The target is a ubiquitin-conjugating enzyme from Edaphobacter, or possibly one domain of it.

Target sequence: MNLRNRRIDTEWQLLAALADANRMTFAAITRSEDEFRIDMRESPAWVGGRQERKIETAHMLRYVYPRYYPSLPLEGYFVRPIFHVNVDLTTGFVCLWQNYRPAQTIVDAILITRAIMAGKVANLDAAHRMQQDAALECEESPALPMMPLMLPPACRPLLSQRHTGRRRLTSELDPQVPRENKCAISNPE

Starting minibinder, 66 residues: MSVEEKLAKIVEKNLEMIKAELYKGPNVQDYEFKVGDVSILAQRRENSSIIHITVLYDGKFYFLEY

Modelled complex:
């Protein structure tokens, strides 16, 4: 088993732990190789168009791990697209990542997806605008009531743990220049 | 020396070989190898000079960029 597949197996274990801690939200999870499917319940999002939209609380999500994962991020899809600027109406693709780092996990993807579903976040940059009608409504829509997920210790974001204690001279760094060598893992005692 | 520093040194000692493997052809995108108990995956994306390193050691993943 190669290292990519071992990382994806770890991703599945994180999803299983998250789902076990949030049984009202995760009605079912399934895996087919590099694709995870989530039957997500009690999770409101707008569905439909600008003029005729309604709140739906059950959503089937797909998370797909691309060939070059983890250098490239996992991809998220709604089986039925929701009404949101960052979701593609044709494919259900949700634009999740702005500053992707390989230490980010399925847990991060789900948290971002739920923030998008609730209308708490929107990226209006041209590259992220997938629904023009939803972009027109973005400023006036109140956030939907989305219950927070319980995060067991296993689901704690690996990025924040692995980067704790690292200093970035962000005010002095040019983020467009050759990257500096960084260890993503901090191993306290 | 931290585990992170030790792993980074292992990767850096092999960085010339990693680059040679990743740049063998336009369709070569990753290269995986081991050094003892350290598993290393190197990946390169088209149109990027950044080499992404994923390391597995003692059940933990570490990430480096060059």
């Amino acid at each position: 088993m190669n290292l990519r597949n071992r990382r994806i197996d770890t991703e599945w274990q994180l999803l299983a732990a998250l789902a076990d801690a949030n049984r009202m939200t995760f009605a079912a999870i399934t895996r087919s190789e590099d694709e995870f499917r989530i039957d997500m319940r009690e999770s409101p999002a707008w569905v439909g168009g600008r003029q005729e939209r309604k709140i739906e609380t059950a959503h089937m999500l797909r998370y797909v791990y691309p060939r070059y994962y983890p250098s490239l991020p996992l991809e998220g899809y709604f089986v039925r697209p929701i009404f949101h600027v960052n979701v593609d109406l044709t494919t259900g693709f949700v634009c999740l990542w702005q500053n992707y780092r390989p230490a980010q996990t399925i847990v991060d993807a789900i948290l971002i997806t739920r923030a998008i579903m609730a209308g708490k976040v929107a990226n209006l940059d041209a590259a992220h605008r997938m629904q023009q009608d939803a972009a027109l409504e973005c400023e006036e829509s109140p956030a939907l009531p989305m219950m927070p997920l319980m995060l067991p210790p296993a689901c704690r974001p690996l990025l924040s743990q692995r980067h704790t204690g690292r200093r970035r001279l962000t005010s002095e760094l040019d983020p467009q220049v050759p990257r500096e060598n960084k260890c993503a893992i901090s191993n306290p005692e | 020396m931290s585990v992170e520093e030790k792993l980074a040194k292992i990767v850096e000692k092999n960085l010339e070989m990693i680059k040679a493997e990743l740049y063998k052809g336009p369709n070569v995108q990753d290269y995986e190898f081991k050094v003892g108990d350290v598993s290393i995956l190197a990946q390169r994306r088209e149109n990027s000079s950044i080499i992404h390193i994923t390391v597995l050691y003692d059940g933990k993943f570490y990430f480096l960029e060059y």

The site includes the target's arginine-rich N-terminal helix and the loops around Tyr68 and Pro102. Every structure and binding outcome here comes from computation, with nothing measured. Each step mutates the baseline, the best binder so far.

## Step 1

Problem: Binder Phe61, on strand 4, rests against target Leu3, Arg6 and Arg7. What impact does p.Phe61Gln have on predicted binding strength?

Solution: Predicted strength decreases sharply, and no reliable binding pose emerges. Polar glutamine probably cannot replace the ring's broad packing surface.

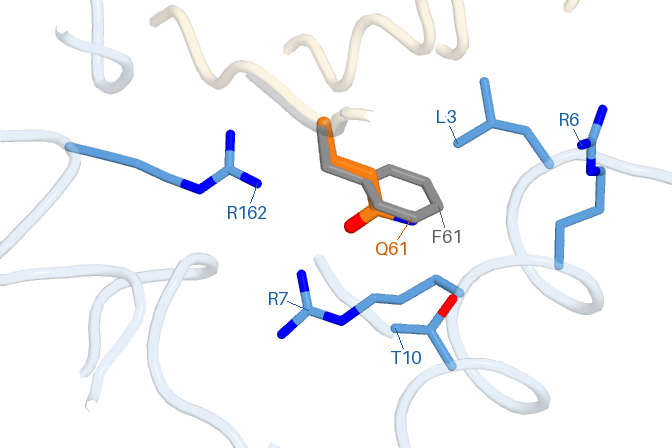
The p.Phe61Gln site, with the old side chain gray, the new one orange, and target residues, including Leu3, Arg6 and Arg7, blue. These views use one predicted model apiece and draw its polar contacts as dashes; a bond that most other predictions lack is treated as absent in the text.

## Step 2

Problem: Binder Phe61 covers the target helix, while its strand neighbour Phe63 meets target Pro102 and Ala103. After p.Phe61Leu and p.Phe63Thr, how well does the design bind?

Solution: Far less well, by prediction, with no dependable pose. Removing both rings probably costs packing, but their effects cannot be separated here.

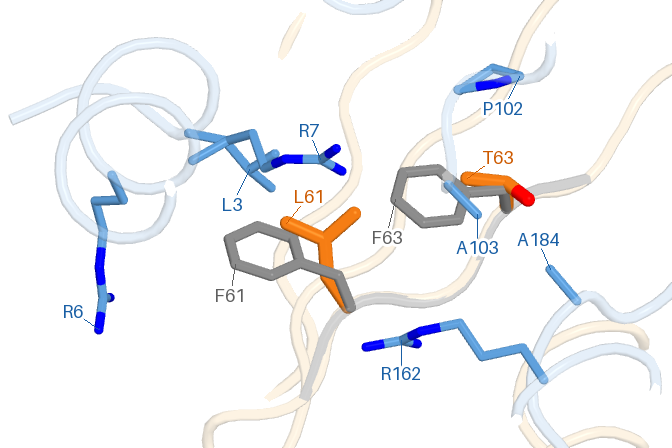
Mutations p.Phe61Leu and p.Phe63Thr with target Leu3, Arg6, Pro102 and Ala103.

## Step 3

Problem: Alone, p.Phe61Leu replaces the ring lying on target Leu3, Arg6 and Arg7. Does this variant bind less or more avidly than the baseline?

Solution: It is predicted to bind much less avidly, and its placement is uncertain. Hydrophobicity alone seems insufficient without the ring's size and flatness.

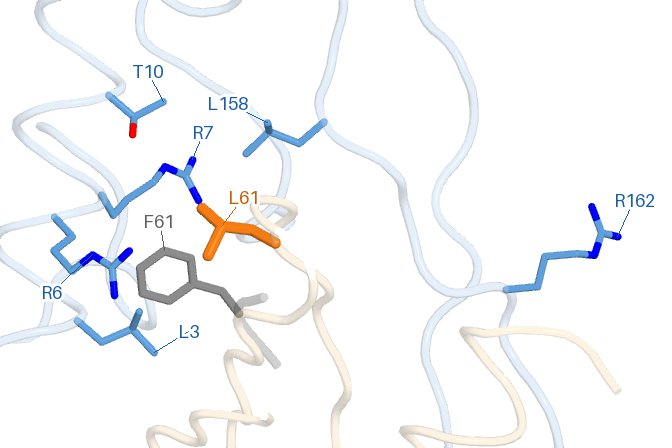
Mutation p.Phe61Leu with target Leu3, Arg6, Arg7 and Thr10.

## Step 4

Problem: Binder Glu32, on strand 1, touches target Asn2 and Leu3 and hydrogen-bonds to the latter's backbone. Binder Phe61 also meets Leu3. Would p.Glu32Asp with p.Phe61Ala help or hurt?

Solution: They hurt predicted binding badly, leaving no trustworthy pose. Losing the ring could explain this, so the shorter acid's effect is unknown.

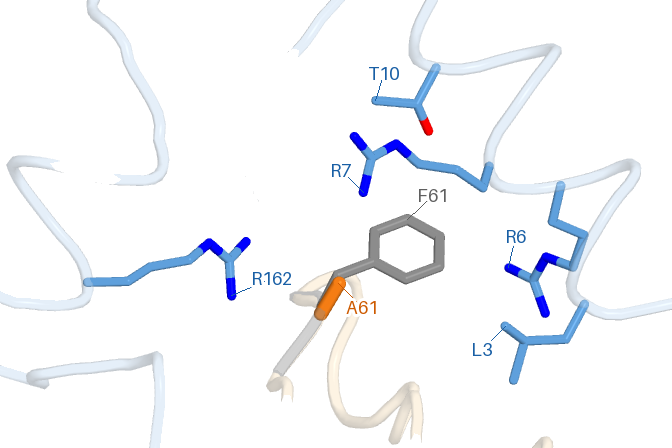
Mutation p.Phe61Ala with target Leu3, Arg6 and Arg7.

## Step 5

Problem: On the binder's helix, Glu4 grazes target Arg162, while Glu12, like Leu64 on strand 4, has no lasting contact. Do p.Glu4Gln, p.Glu12Arg and p.Leu64Ile strengthen, weaken or preserve binding?

Solution: They roughly preserve it, by this prediction, and are not kept. The pose shifts and both Gln4 and Ile64 reach target Leu169, without evident net benefit.

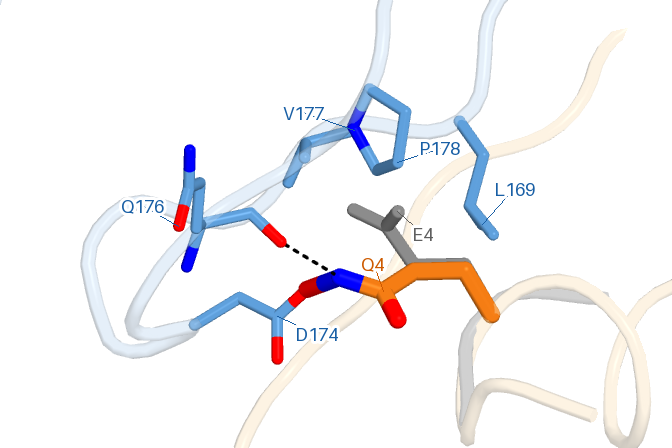
Mutation p.Glu4Gln with target Leu169 and Asp174.

## Step 6

Problem: Binder Leu56, on strand 3, lies against target Leu3 and Arg6. What effect does p.Leu56Glu have on affinity?

Solution: Predicted affinity increases, making this the baseline. Glu56 keeps both contacts and adds a salt bridge to target Arg6, which also pairs with binder Glu32 in the shifted pose. Glutamate probably suits this spot because its methylenes pack while its tip complements the arginine's charge.

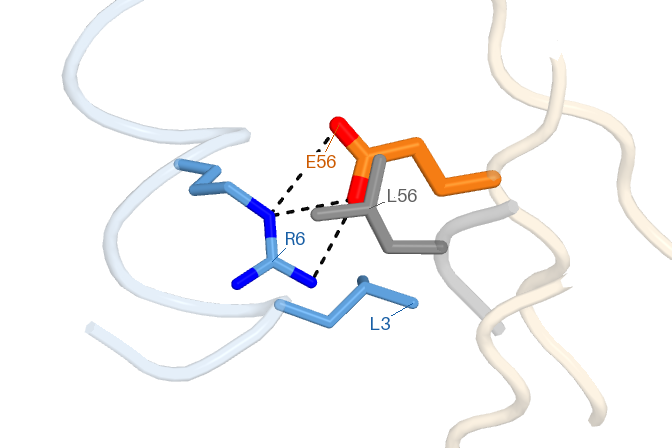
Mutation p.Leu56Glu with target Leu3 and Arg6.

## Step 7

Problem: Binder Leu15, on the helix, has no stable contact. Binder Phe63 now touches target Pro102, Ala103 and Gln161, with backbone hydrogen bonding to Thr164. After p.Leu15Phe and p.Phe63His, how well does the design bind?

Solution: Better than before, by prediction, and both mutations are kept. In a shifted pose, Phe15 meets target Leu169, and His63 meets target Pro70, Pro102 and Ala103. Binder Glu5, Glu12 and Ser49 also engage Arg167, Leu169 and Arg166, respectively, in the target's C-terminal tail. A better hold on the tail may contribute, though neither mutation is tested alone.

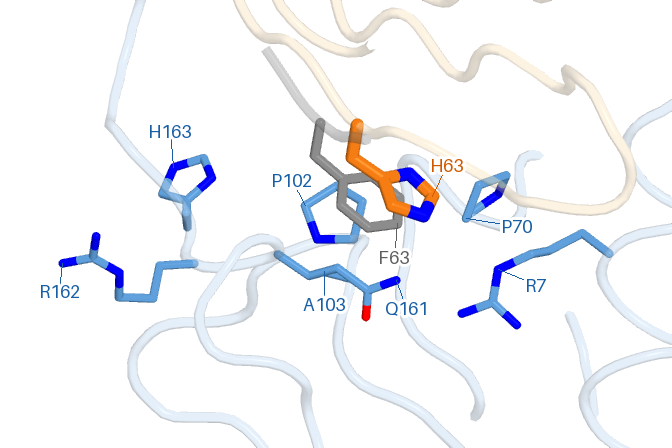
Mutation p.Phe63His with target Pro70, Pro102 and Ala103.

## Step 8

Problem: Binder Tyr23, on the helix, makes no persistent target contact. Does the p.Tyr23Leu variant bind less or more avidly than the baseline?

Solution: Less avidly, as modelled. Leu23 has no lasting contact either, but the pose moves and binder Glu5, Glu12 and Ser49 lose their new tail interactions. Tyrosine may support the interface indirectly.

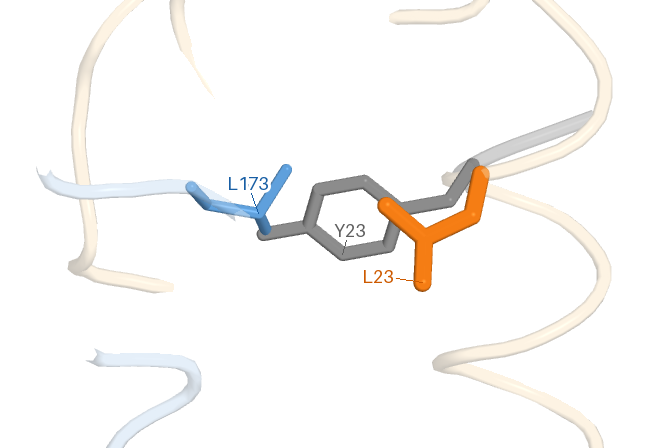
Mutation p.Tyr23Leu with target Leu173.

## Step 9

Problem: Binder Phe15 touches target Leu169, while binder Glu56 touches target Leu3 and pairs with Arg6. Would p.Phe15Leu with p.Glu56Leu help or hurt?

Solution: These reversions greatly hurt predicted binding. Leu15 loses its contact, and Leu56 packs without a salt bridge. Binder Glu5 and Glu32 also lose salt bridges, although His63 gains a hydrogen bond to target Arg7. Lost charge pairing and tail packing may both matter.

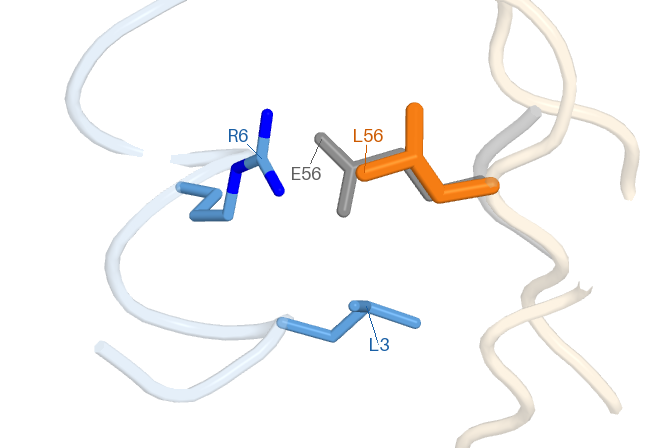
Mutation p.Glu56Leu with target Leu3 and Arg6.

## Step 10

Problem: In the binder's loops, Gln29 touches target Tyr68 and Asn47 has no steady partner. On strand 1, Asp30 pairs with target Arg67. Do p.Gln29Tyr, p.Asp30Glu and p.Asn47Asp strengthen, weaken or preserve binding?

Solution: They strengthen it, by this computed estimate, and all join the baseline. Tyr29 and Glu30 both lie against target Tyr68, Glu30 retains the salt bridge, and Asp47 only brushes the tail. Binder His52 gains contact with target Pro102, while binder Glu32 loses its bridge to Arg6. Fuller packing around Tyr68 is a plausible reason, but no single mutation can be credited.

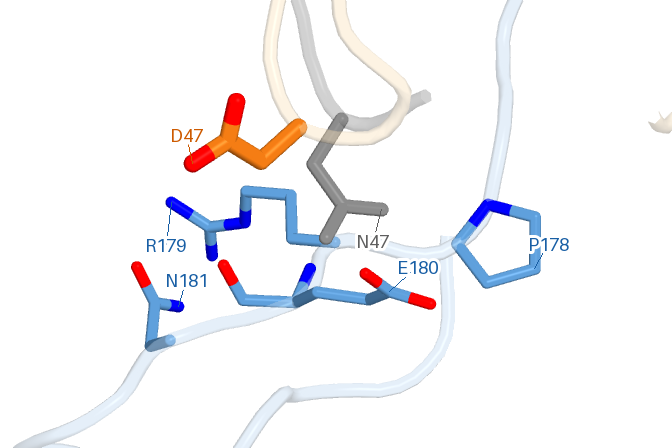
Mutation p.Asn47Asp with target Pro178 and Glu180.

## Step 11

Problem: Binder loop residue Arg45 touches target Leu72. On strand 4, Tyr66 contacts target Arg167 and makes a backbone hydrogen bond with Arg166. How do p.Arg45Asn and p.Tyr66Arg affect affinity?

Solution: There is no discernible effect on predicted affinity, and the baseline stays. Asn45 touches target Leu72 and Glu180 and hydrogen-bonds to Ser71, while Arg66 disengages and other tail contacts vanish as the pose shifts. Gains and losses may cancel.

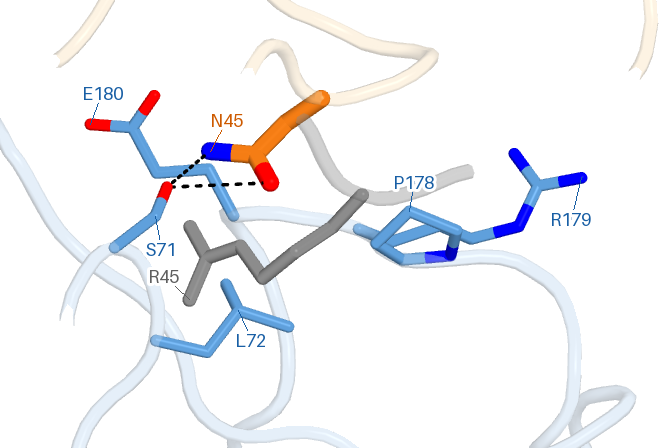
Mutation p.Arg45Asn with target Ser71, Leu72 and Glu180.

## Step 12

Problem: Binder Glu30 pairs with target Arg67 and leans on Tyr68. What impact does p.Glu30Gln have on binding strength?

Solution: Predicted strength is essentially unaffected, and Glu30 stays. Gln30 loses the salt bridge but keeps the packing, suggesting that this charge is dispensable.

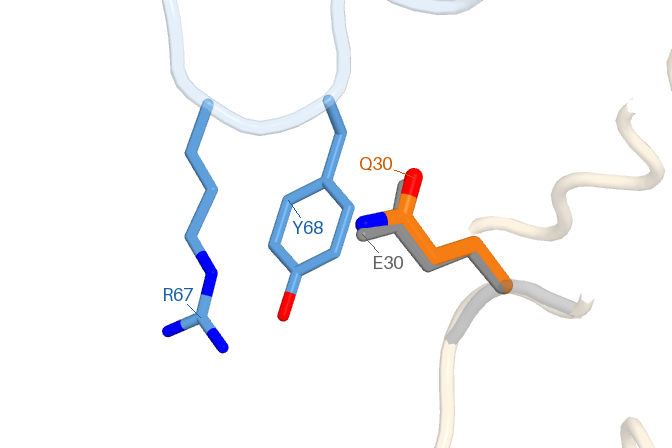
Mutation p.Glu30Gln with target Arg67 and Tyr68.

## Step 13

Problem: Binder loop residue Glu46 has no regular contact, while Phe61 now covers target Leu3, Arg6, Arg7 and Thr10. After p.Glu46Asn and p.Phe61Met, how well does the design bind?

Solution: It is expected to bind far less well. Asn46 stays unengaged, Met61 misses target Thr10, and the shifted pose loses packing on target Pro70 and Arg166. Flexible methionine may replace the ring poorly, though it is not isolated here.

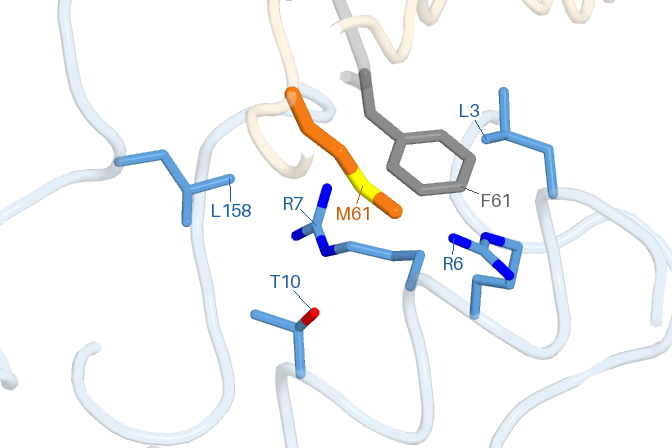
Mutation p.Phe61Met with target Leu3, Arg6, Arg7 and Thr10.

## Step 14

Problem: Binder Ala8, on the helix, touches target Arg167, and binder Phe61 sits on the target helix. With p.Ala8Pro and p.Phe61Met, does the variant bind less or more avidly?

Solution: Much less avidly, by prediction. The pose changes, Pro8 meets target His163, and binder Glu65 pairs with target Arg162. Met61 again misses Thr10, which points toward the lost ring, although proline may also distort the binder's helix.

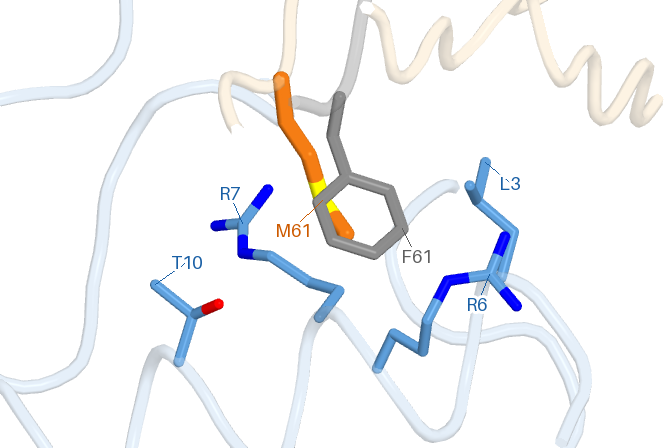
The p.Phe61Met site with target Leu3, Arg6, Arg7 and Thr10.

## Step 15

Problem: Binder Gln43, on strand 2, hydrogen-bonds to the backbone of target Tyr68, Tyr69 and Ser71. Binder His63 meets target Pro102 and Ala103, and binder Tyr66 meets target Arg166 and Arg167. Would p.Gln43Trp, p.His63Glu and p.Tyr66Glu help or hurt?

Solution: They severely hurt predicted binding, and no credible pose remains. Bulky tryptophan probably cannot reproduce glutamine's hydrogen bonds, but either glutamate could share the blame.

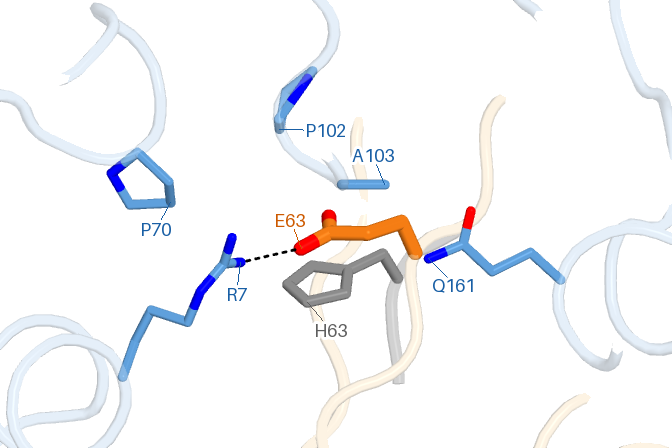
Mutation p.His63Glu with target Pro70, Pro102 and Ala103.

## What the predictions favor

The best design comes from step 10 and is predicted to bind far better than the start. It carries p.Leu15Phe, p.Gln29Tyr, p.Asp30Glu, p.Asn47Asp, p.Leu56Glu and p.Phe63His.

Final sequence: MSVEEKLAKIVEKNFEMIKAELYKGPNVYEYEFKVGDVSILAQRREDSSIIHITVEYDGKFYHLEY

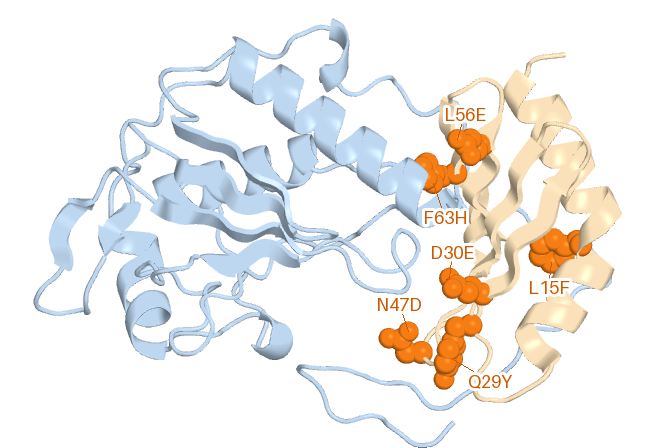
The final complex, with the target pale blue, the binder pale orange, and side chains that differ from the start as orange spheres.

Against the target's N-terminal helix, the predictions favor a flat phenylalanine ring at binder position 61 and a glutamate at 56 to pair with target Arg6. With less certain individual contributions, they favor binder Phe15 on target Leu169, binder His63 beside target Pro102, and a hydrogen-bonding glutamine at 43. Binder positions 29 and 30 appear to suit side chains that pack on target Tyr68, with charge optional at 30.

They disfavor replacing binder Phe61, even with hydrophobic leucine, and combining bulk at 43 with acids at 63 and 66. They also favor keeping binder Tyr23, even though it has no steady hold on the target.